# Side-chain changes in a nanobody against a DinB family protein

The target is a DinB family protein from a Thorarchaeota archaeon.

Target sequence: MVTIASVLLDGFTHEAKQVRVVIEATQGVDPKFQAKQGMRTLVQLSNHLAQSPQMDLAVLLGEIAKPEQAQAMEKKLNRDSLPDILKVFDQGVDSVSKYVKKLTDKEILDPKVKPFYEQGPPKRWVDYLQELTTHMAMHKMQLWMYLKLAGKQVDMMTYYGVKH

Starting nanobody, numbered sequentially along the chain: QVQLVESGGGVVQAGGSLRLSCAASGSNSVIIAMAWYRQAPGNVRRLVAAITSEFDLINYEDSVRGRFTISRDNAENTVSLQMNSLKPEDTAIYYCNVRHRKKYGYEQEESWGQGTQVTVSS

Predicted starting complex, target first:
Amino acid sequence: MVTIASVLLDGFTHEAKQVRVVIEATQGVDPKFQAKQGMRTLVQLSNHLAQSPQMDLAVLLGEIAKPEQAQAMEKKLNRDSLPDILKVFDQGVDSVSKYVKKLTDKEILDPKVKPFYEQGPPKRWVDYLQELTTHMAMHKMQLWMYLKLAGKQVDMMTYYGVKH
Amino acid sequence: QVQLVESGGGVVQAGGSLRLSCAASGSNSVIIAMAWYRQAPGNVRRLVAAITSEFDLINYEDSVRGRFTISRDNAENTVSLQMNSLKPEDTAIYYCNVRHRKKYGYEQEESWGQGTQVTVSS
Repeated sequence: MVTIASVLLDGFTHEAKQVRVVIEATQGVDPKFQAKQGMRTLVQLSNHLAQSPQMDLAVLLGEIAKPEQAQAMEKKLNRDSLPDILKVFDQGVDSVSKYVKKLTDKEILDPKVKPFYEQGPPKRWVDYLQELTTHMAMHKMQLWMYLKLAGKQVDMMTYYGVKH
Repeated sequence: QVQLVESGGGVVQAGGSLRLSCAASGSNSVIIAMAWYRQAPGNVRRLVAAITSEFDLINYEDSVRGRFTISRDNAENTVSLQMNSLKPEDTAIYYCNVRHRKKYGYEQEESWGQGTQVTVSS
């Protein structure tokens, strides 16, 4: 029988495959490129996107309970090279997948999750786990736009995970 | 409820080593982080080192970085503090701390050990 965890993971891993292709497409592009002054550089955005699966999970687990702890984890996960950035991404996708697979439908529907930024009452795992996918997708679009603006030959097929 | 069993304190000469251990047990508890704190006479209790359960996020007090190593054993829910190059200023009562929550529910709680004395003589 289909579980809530399996449905969420199918969406997450589908998006992660597309994200990986867009991160790979940063090969050869100026790592200091910014879409506008005050925005992340290309390498900062690539790192942020690559880190987001495990950073998001660490926040939901309560292992990151305040902004300076998030900054510390970010520093530990920052990488200078594309292969190492991809390793961080792959490790984070694996960590999310392994954790979510252990959750029963009862656990996913229990209103027990309250990350430090949540102002309201605790929410369910189901309410946050779909946001891991959305968070990746949002930064995937941002990175794809960076590549386009920086002159990289990318199109909507790249955005949907088709390599050239 | 989380029960803590500390061990490994004692008296050692300056430059020596000690290993503290703390085992956590309890039903219906999810451990988020384990830590060591210390309190020297006349001072407040201060964090020495902490490690988180899922991602092994480690934090050290500056004065111990490079000399102390925190680690944990998932199989036994045990946190250890390897203390090398001990100095007289490391003399304190060392406390195990566990941040945890119930398996169902969102409130986080802290549990503390009874403390173990570490004395570093010159």

All structures and effects on binding described here are computed predictions, not measurements.

## E110N

E110N is a probable improvement in predicted binding. Neither glutamate nor asparagine at this CDR3 position holds a lasting contact with the target, so the effect is presumably indirect. Elsewhere, binder Glu54 now rests against target Tyr99, and binder Lys103 forms a salt bridge with target Glu107. The mutant becomes the parent, the design on which the next change is made.

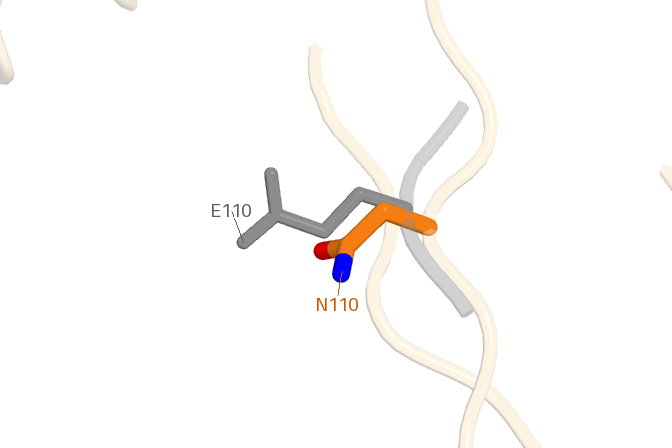
E110N, with the old side chain gray and the new one orange; target residues, blue in close-ups, are too distant to appear here. These views use one predicted model apiece and draw its polar contacts as dashes; the discussion ignores those that don't recur across predictions.

## I32L

For I32L, the prediction is that binding worsens greatly. In the parent, Ile32 of CDR1 lies against the target loop at Gly62 and Glu63. The mutant cannot be placed reliably on the target, leaving no new contacts to read. Leucine has the same volume but branches farther from the backbone, which suggests that shape matters here. Ile32 stays.

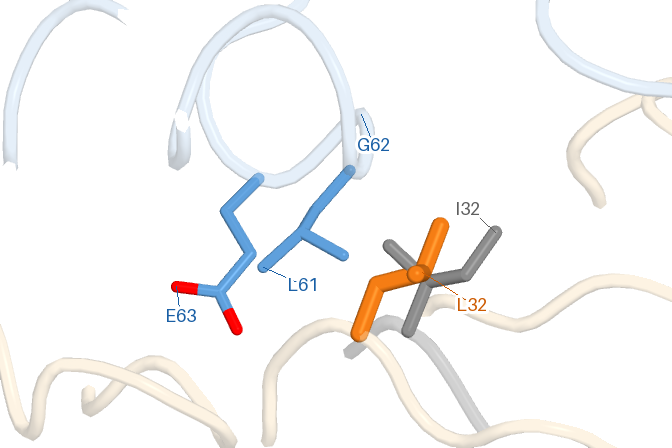
I32L beside target Leu61, Gly62 and Glu63.

## E54Y

Against the parent, E54Y raises predicted affinity by a wide margin. Glu54, in CDR2, touches target Leu61 and Tyr99 and makes a backbone hydrogen bond to target Glu63. Tyrosine keeps all of that, adds packing against target Leu57 and Ser95, and hydrogen bonds to the Ser95 backbone.

A ring probably suits this largely nonpolar patch better than a carboxylate, which is costly to strip of water, and tyrosine still offers a polar tip. The change joins E110N in the new parent.

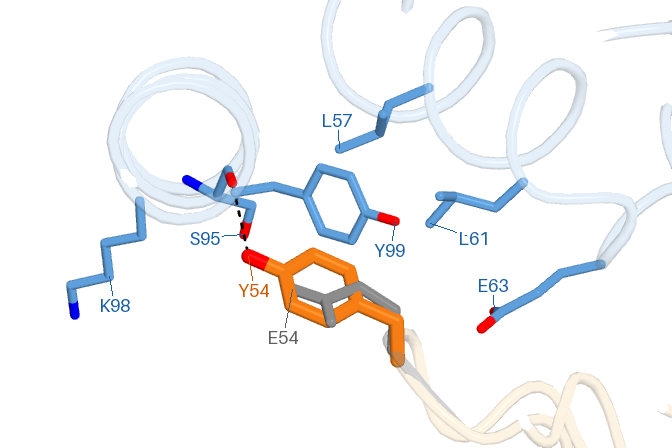
E54Y among target Leu57, Leu61, Glu63, Ser95, Lys98 and Tyr99.

## F55I

Compared with the parent, the F55I mutant shows a large loss of predicted affinity. Phe55 of CDR2 covers a helical surface formed by target Gln54, Leu57, Ala58, Leu61 and Ser95. Isoleucine keeps the backbone hydrogen bond to target Glu63 and leans on that residue, but lets go of Leu61 and Ser95. It seems too short to span the patch, and Phe55 is retained.

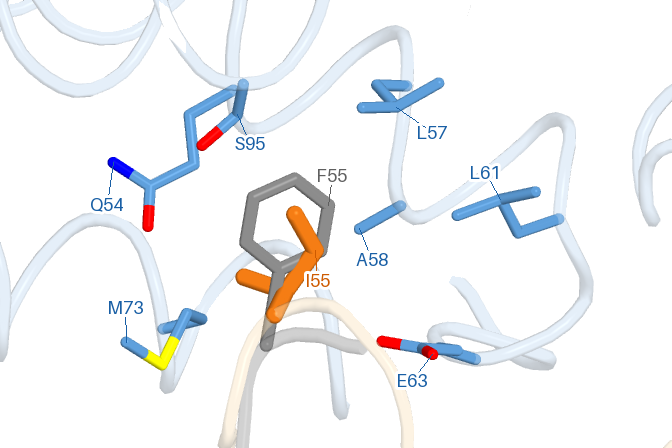
F55I with target Gln54, Leu57, Ala58, Leu61 and Ser95.

## I32L again

With I32L, now on the parent carrying Tyr54, modelled binding weakens. This time the mutant can be placed, and leucine only grazes target Leu61, Gly62 and Glu63, whereas isoleucine packs against the last two. Binder Tyr54 also loses its contact with target Leu57, so a poorer fit in CDR1 may disturb CDR2. The change is dropped.

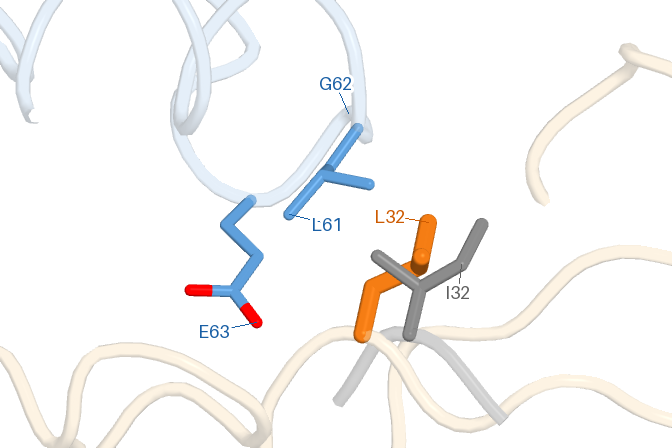
I32L near target Leu61, Gly62 and Glu63.

## Y54H

The predicted interaction between the target and the Y54H mutant suffers badly. Histidine still meets target Leu61 and Tyr99 and hydrogen bonds to Ser95, but loses tyrosine's packing on target Leu57 and Ser95. Binder Phe55 comes away from Ser95 too. The smaller, more polar ring apparently fills the site less well, and Tyr54 stays.

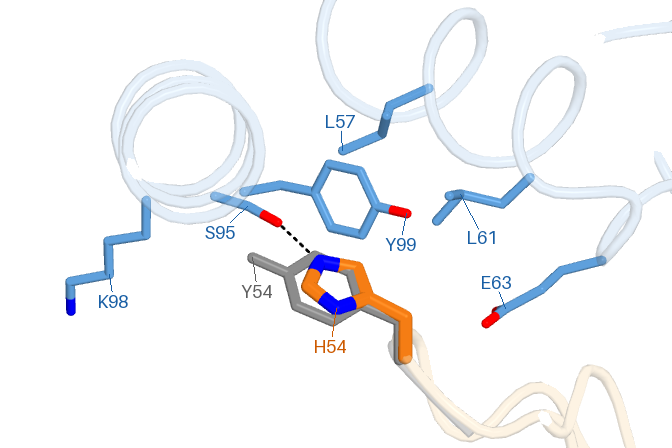
Y54H among target Leu57, Leu61, Ser95 and Tyr99.

## Y104S

Y104S is probably a wash for predicted binding. Tyr104 in CDR3 lies against target Lys106, while serine gives that up and only brushes target Lys112. Elsewhere, binder Leu57 meets target Ile64, and binder Ile58 gains a backbone hydrogen bond to target Lys76. Either the ring contributes little or these gains offset its loss. The parent is unchanged.

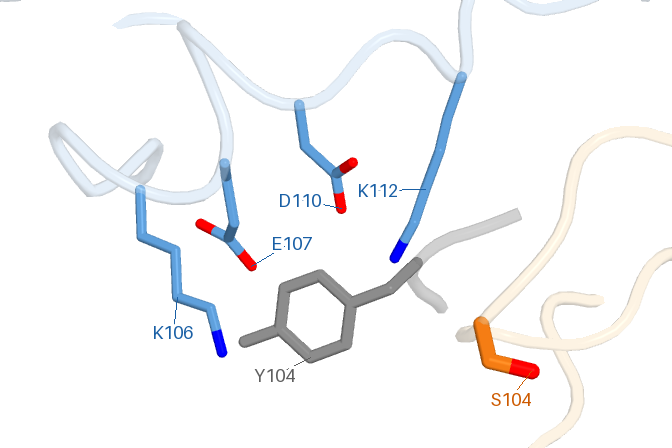
Y104S with target Lys106, Glu107, Asp110 and Lys112.

## F55L

In the case of F55L, computed binding worsens. Like isoleucine, leucine keeps target Gln54, Leu57 and Ala58 but misses Leu61 and Ser95, and here binder Tyr54 also stops packing on Ser95. Hydrophobicity alone seems an inadequate substitute for a broad, flat ring, so the parent keeps Phe55.

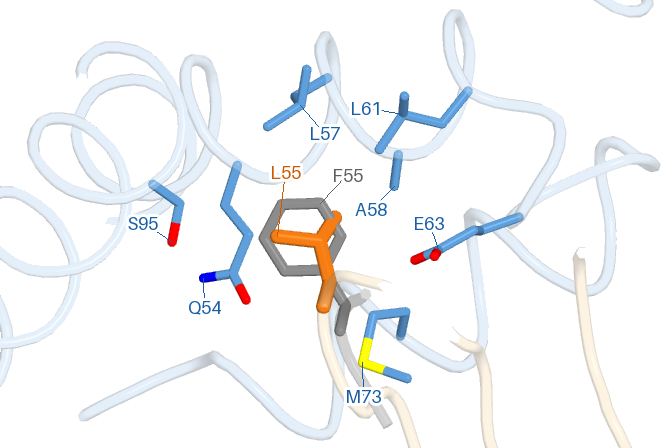
F55L with target Gln54, Leu57, Ala58, Leu61 and Ser95.

## T52Y

With the parent as the baseline, T52Y sharply lowers expected affinity. Thr52 in CDR2 both touches target Glu63 and hydrogen bonds to it, a natural job for a small side chain with a hydroxyl. No trustworthy complex emerges for the mutant. Tyrosine may be too bulky for this spot, though there are no contacts to confirm that. Thr52 remains.

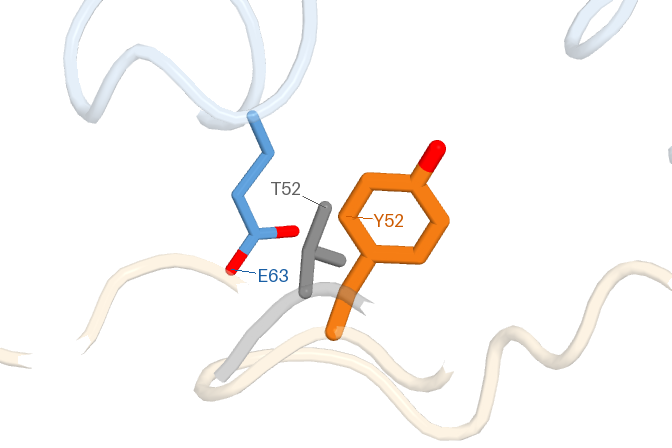
T52Y next to target Glu63.

## F55H

Relative to the parent, the binder carrying F55H shows a large drop in modelled affinity. Histidine adds hydrogen bonds to target Glu63 and Ser95, yet loses phenylalanine's packing against target Leu61 and Ser95. The new polar bonds apparently cannot pay for the lost nonpolar coverage, and the change is set aside.

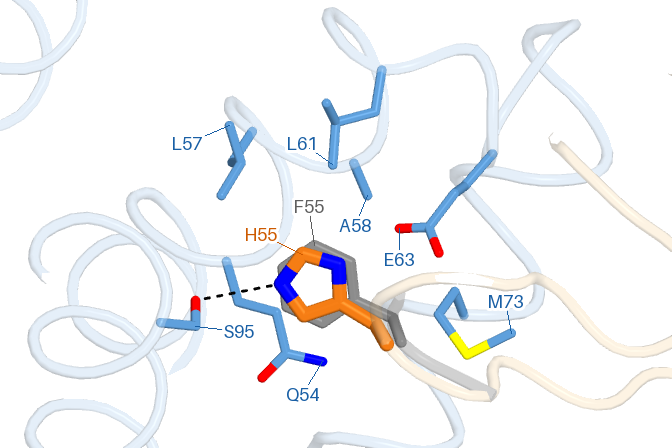
F55H with target Gln54, Leu57, Leu61, Glu63 and Ser95.

## Y54R

With Y54R, predicted binding weakens severely. Tyrosine sits against target Leu57, Leu61, Ser95 and Tyr99, whereas the mutant's position on the target is too uncertain to interpret. A flexible, charged side chain is plausibly a poor match for those leucines, which would agree with glutamate also trailing tyrosine. Tyr54 is kept.

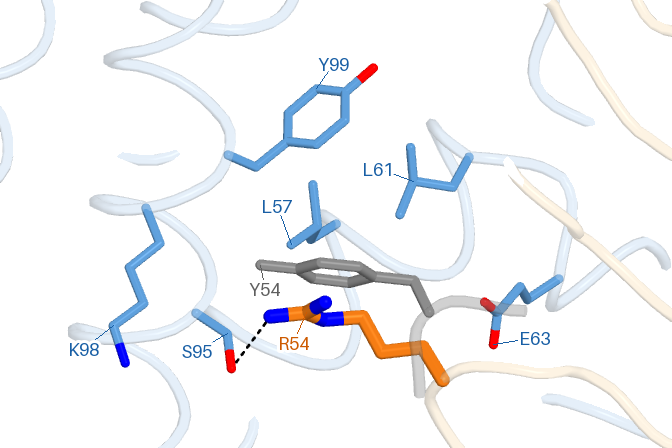
Y54R among target Leu57, Leu61, Ser95, Lys98 and Tyr99.

## D56H

The computed interaction is essentially unaffected by D56H. Asp56 in CDR2 makes only glancing contact with target Glu63 and Lys76, and histidine just skims Glu63. The position appears peripheral, with little riding on its negative charge. The parent stays as it is.

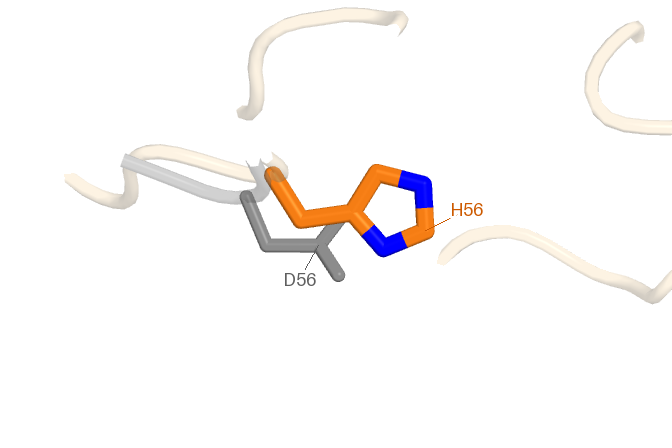
D56H, with no target residue close enough to be drawn.

## I32T

I32T is a probable impairment to predicted binding. Threonine lies against target Gly62 and Glu63 just as isoleucine does, so the contacts do not explain the result. Since threonine preserves the branching and leucine the nonpolar bulk, the site may need both together. Ile32 is retained.

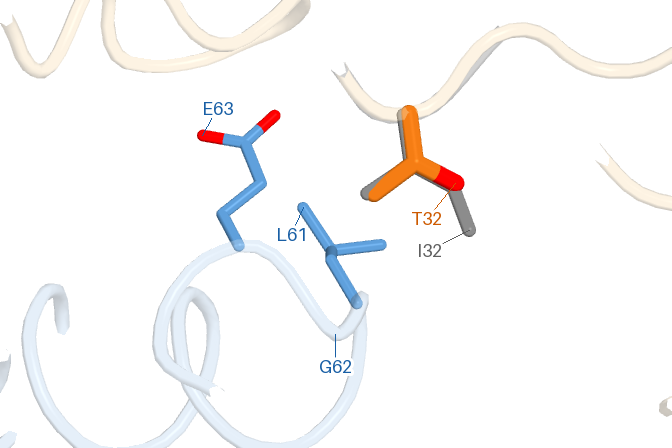
I32T beside target Leu61, Gly62 and Glu63.

## S53G

For S53G, binding is expected to worsen. The backbone hydrogen bond from this CDR2 position to target Glu63 survives, and no lost contact accounts for the decline. Glycine may loosen the loop that presents binder Tyr54 and Phe55. The parent keeps Ser53.

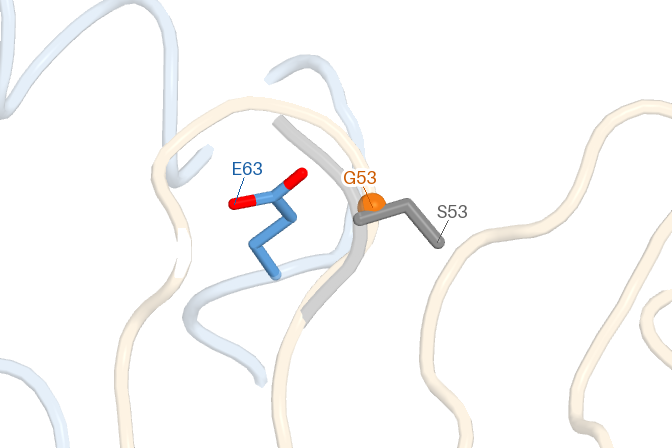
S53G next to target Glu63.

## L57I

L57I leaves predicted affinity at about the parent's level. The binder's Leu57, in CDR2, rests on target Met73, and isoleucine keeps that contact while adding target Ile64. Either aliphatic shape seems to suit these nonpolar neighbours. With no clear gain, the change is not carried forward.

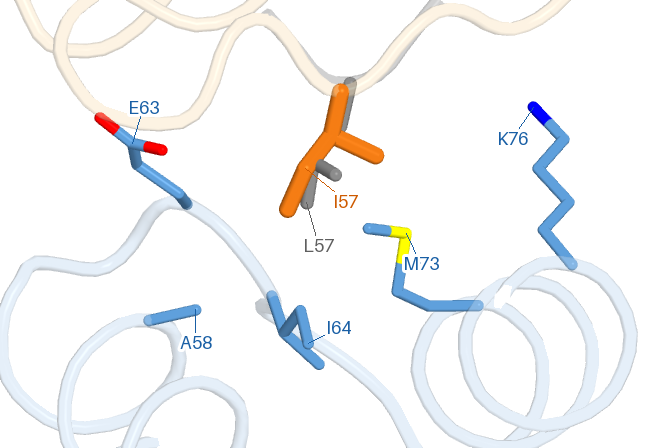
L57I with target Ala58, Glu63, Ile64, Met73 and Lys76.

## Y104T

Compared with the parent, the Y104T mutant shows little change in computed affinity. Like serine, threonine gives up target Lys106 and lightly touches Lys112, while binder Ile58 again gains a backbone hydrogen bond to target Lys76. The ring looks dispensable, but removing it brings no advantage, so Tyr104 stays.

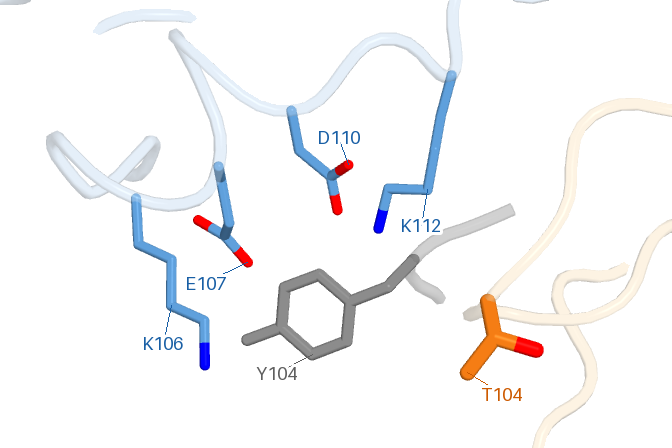
Y104T with target Lys106, Glu107, Asp110 and Lys112.

## F55Y

With F55Y, modelled binding holds roughly steady. Tyrosine preserves all of phenylalanine's contacts, including the one with target Leu61 that isoleucine, leucine and histidine lose. It also reaches target Glu63 and Met73 and hydrogen bonds to Ser95, with no net benefit. The six-membered ring probably does the work, and the parent retains Phe55.

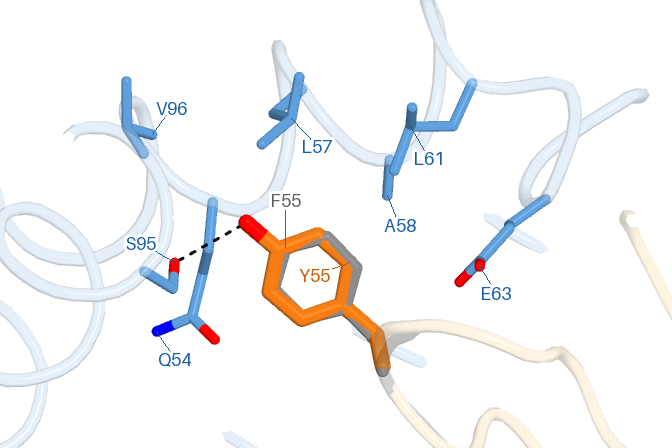
F55Y with target Gln54, Leu57, Ala58, Leu61, Glu63 and Ser95.

## R101G

The predicted interaction suffers heavily in the R101G mutant. Arg101 in CDR3 only grazes target Lys112, and glycine makes no persistent contact, so the contacts do not explain a loss this large. Arginine may support the shape of CDR3, or glycine may make the loop too mobile. Arg101 stays.

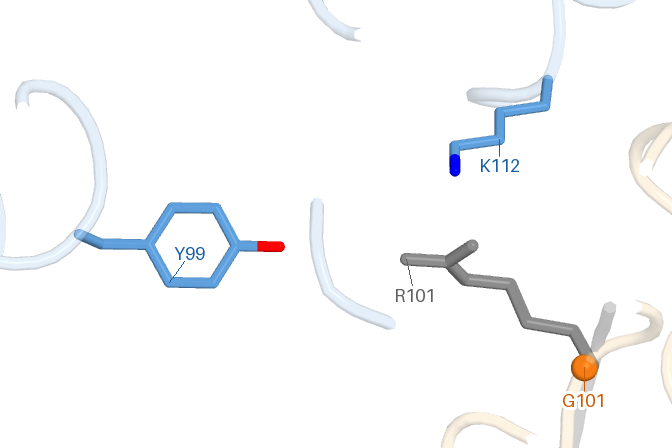
R101G near target Tyr99 and Lys112.

## The final design

The best design of the run is E54Y/E110N. It is predicted to bind far better than the starting nanobody, although confidence in its modelled interface is only moderate.

Final sequence: QVQLVESGGGVVQAGGSLRLSCAASGSNSVIIAMAWYRQAPGNVRRLVAAITSYFDLINYEDSVRGRFTISRDNAENTVSLQMNSLKPEDTAIYYCNVRHRKKYGYEQENSWGQGTQVTVSS

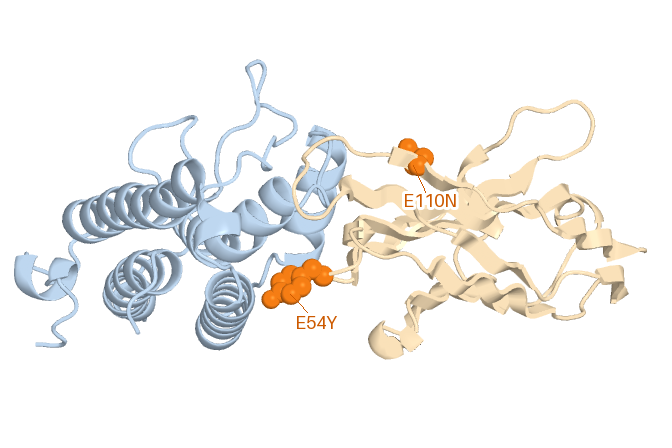
The whole final complex, with the target pale blue, the binder pale orange and the E54Y/E110N side chains as orange spheres.

## What this target wants from a binder

The predictions favor an interface carried by CDR2. Binder Thr52 and the backbone of residues 53 to 55 hydrogen bond to target Glu63, while two aromatic rings cover the helical patch around target Leu57, Leu61, Ser95 and Tyr99. Of the side chains tried, binder position 54 does best with tyrosine, and position 55 with phenylalanine or tyrosine. In CDR1, position 32 prefers isoleucine against target Gly62 and Glu63.

They also favor Ser53, Arg101 and Asn110 in the binder, probably for indirect reasons. There is more freedom at binder position 56, which accepts histidine, at 57, which accepts isoleucine, and at 104, which accepts serine or threonine.

The changes to avoid, by these predictions, are charged residues or histidine at 54, aliphatic residues or histidine at 55, tyrosine at 52, leucine or threonine at 32, and glycine at 53 or 101.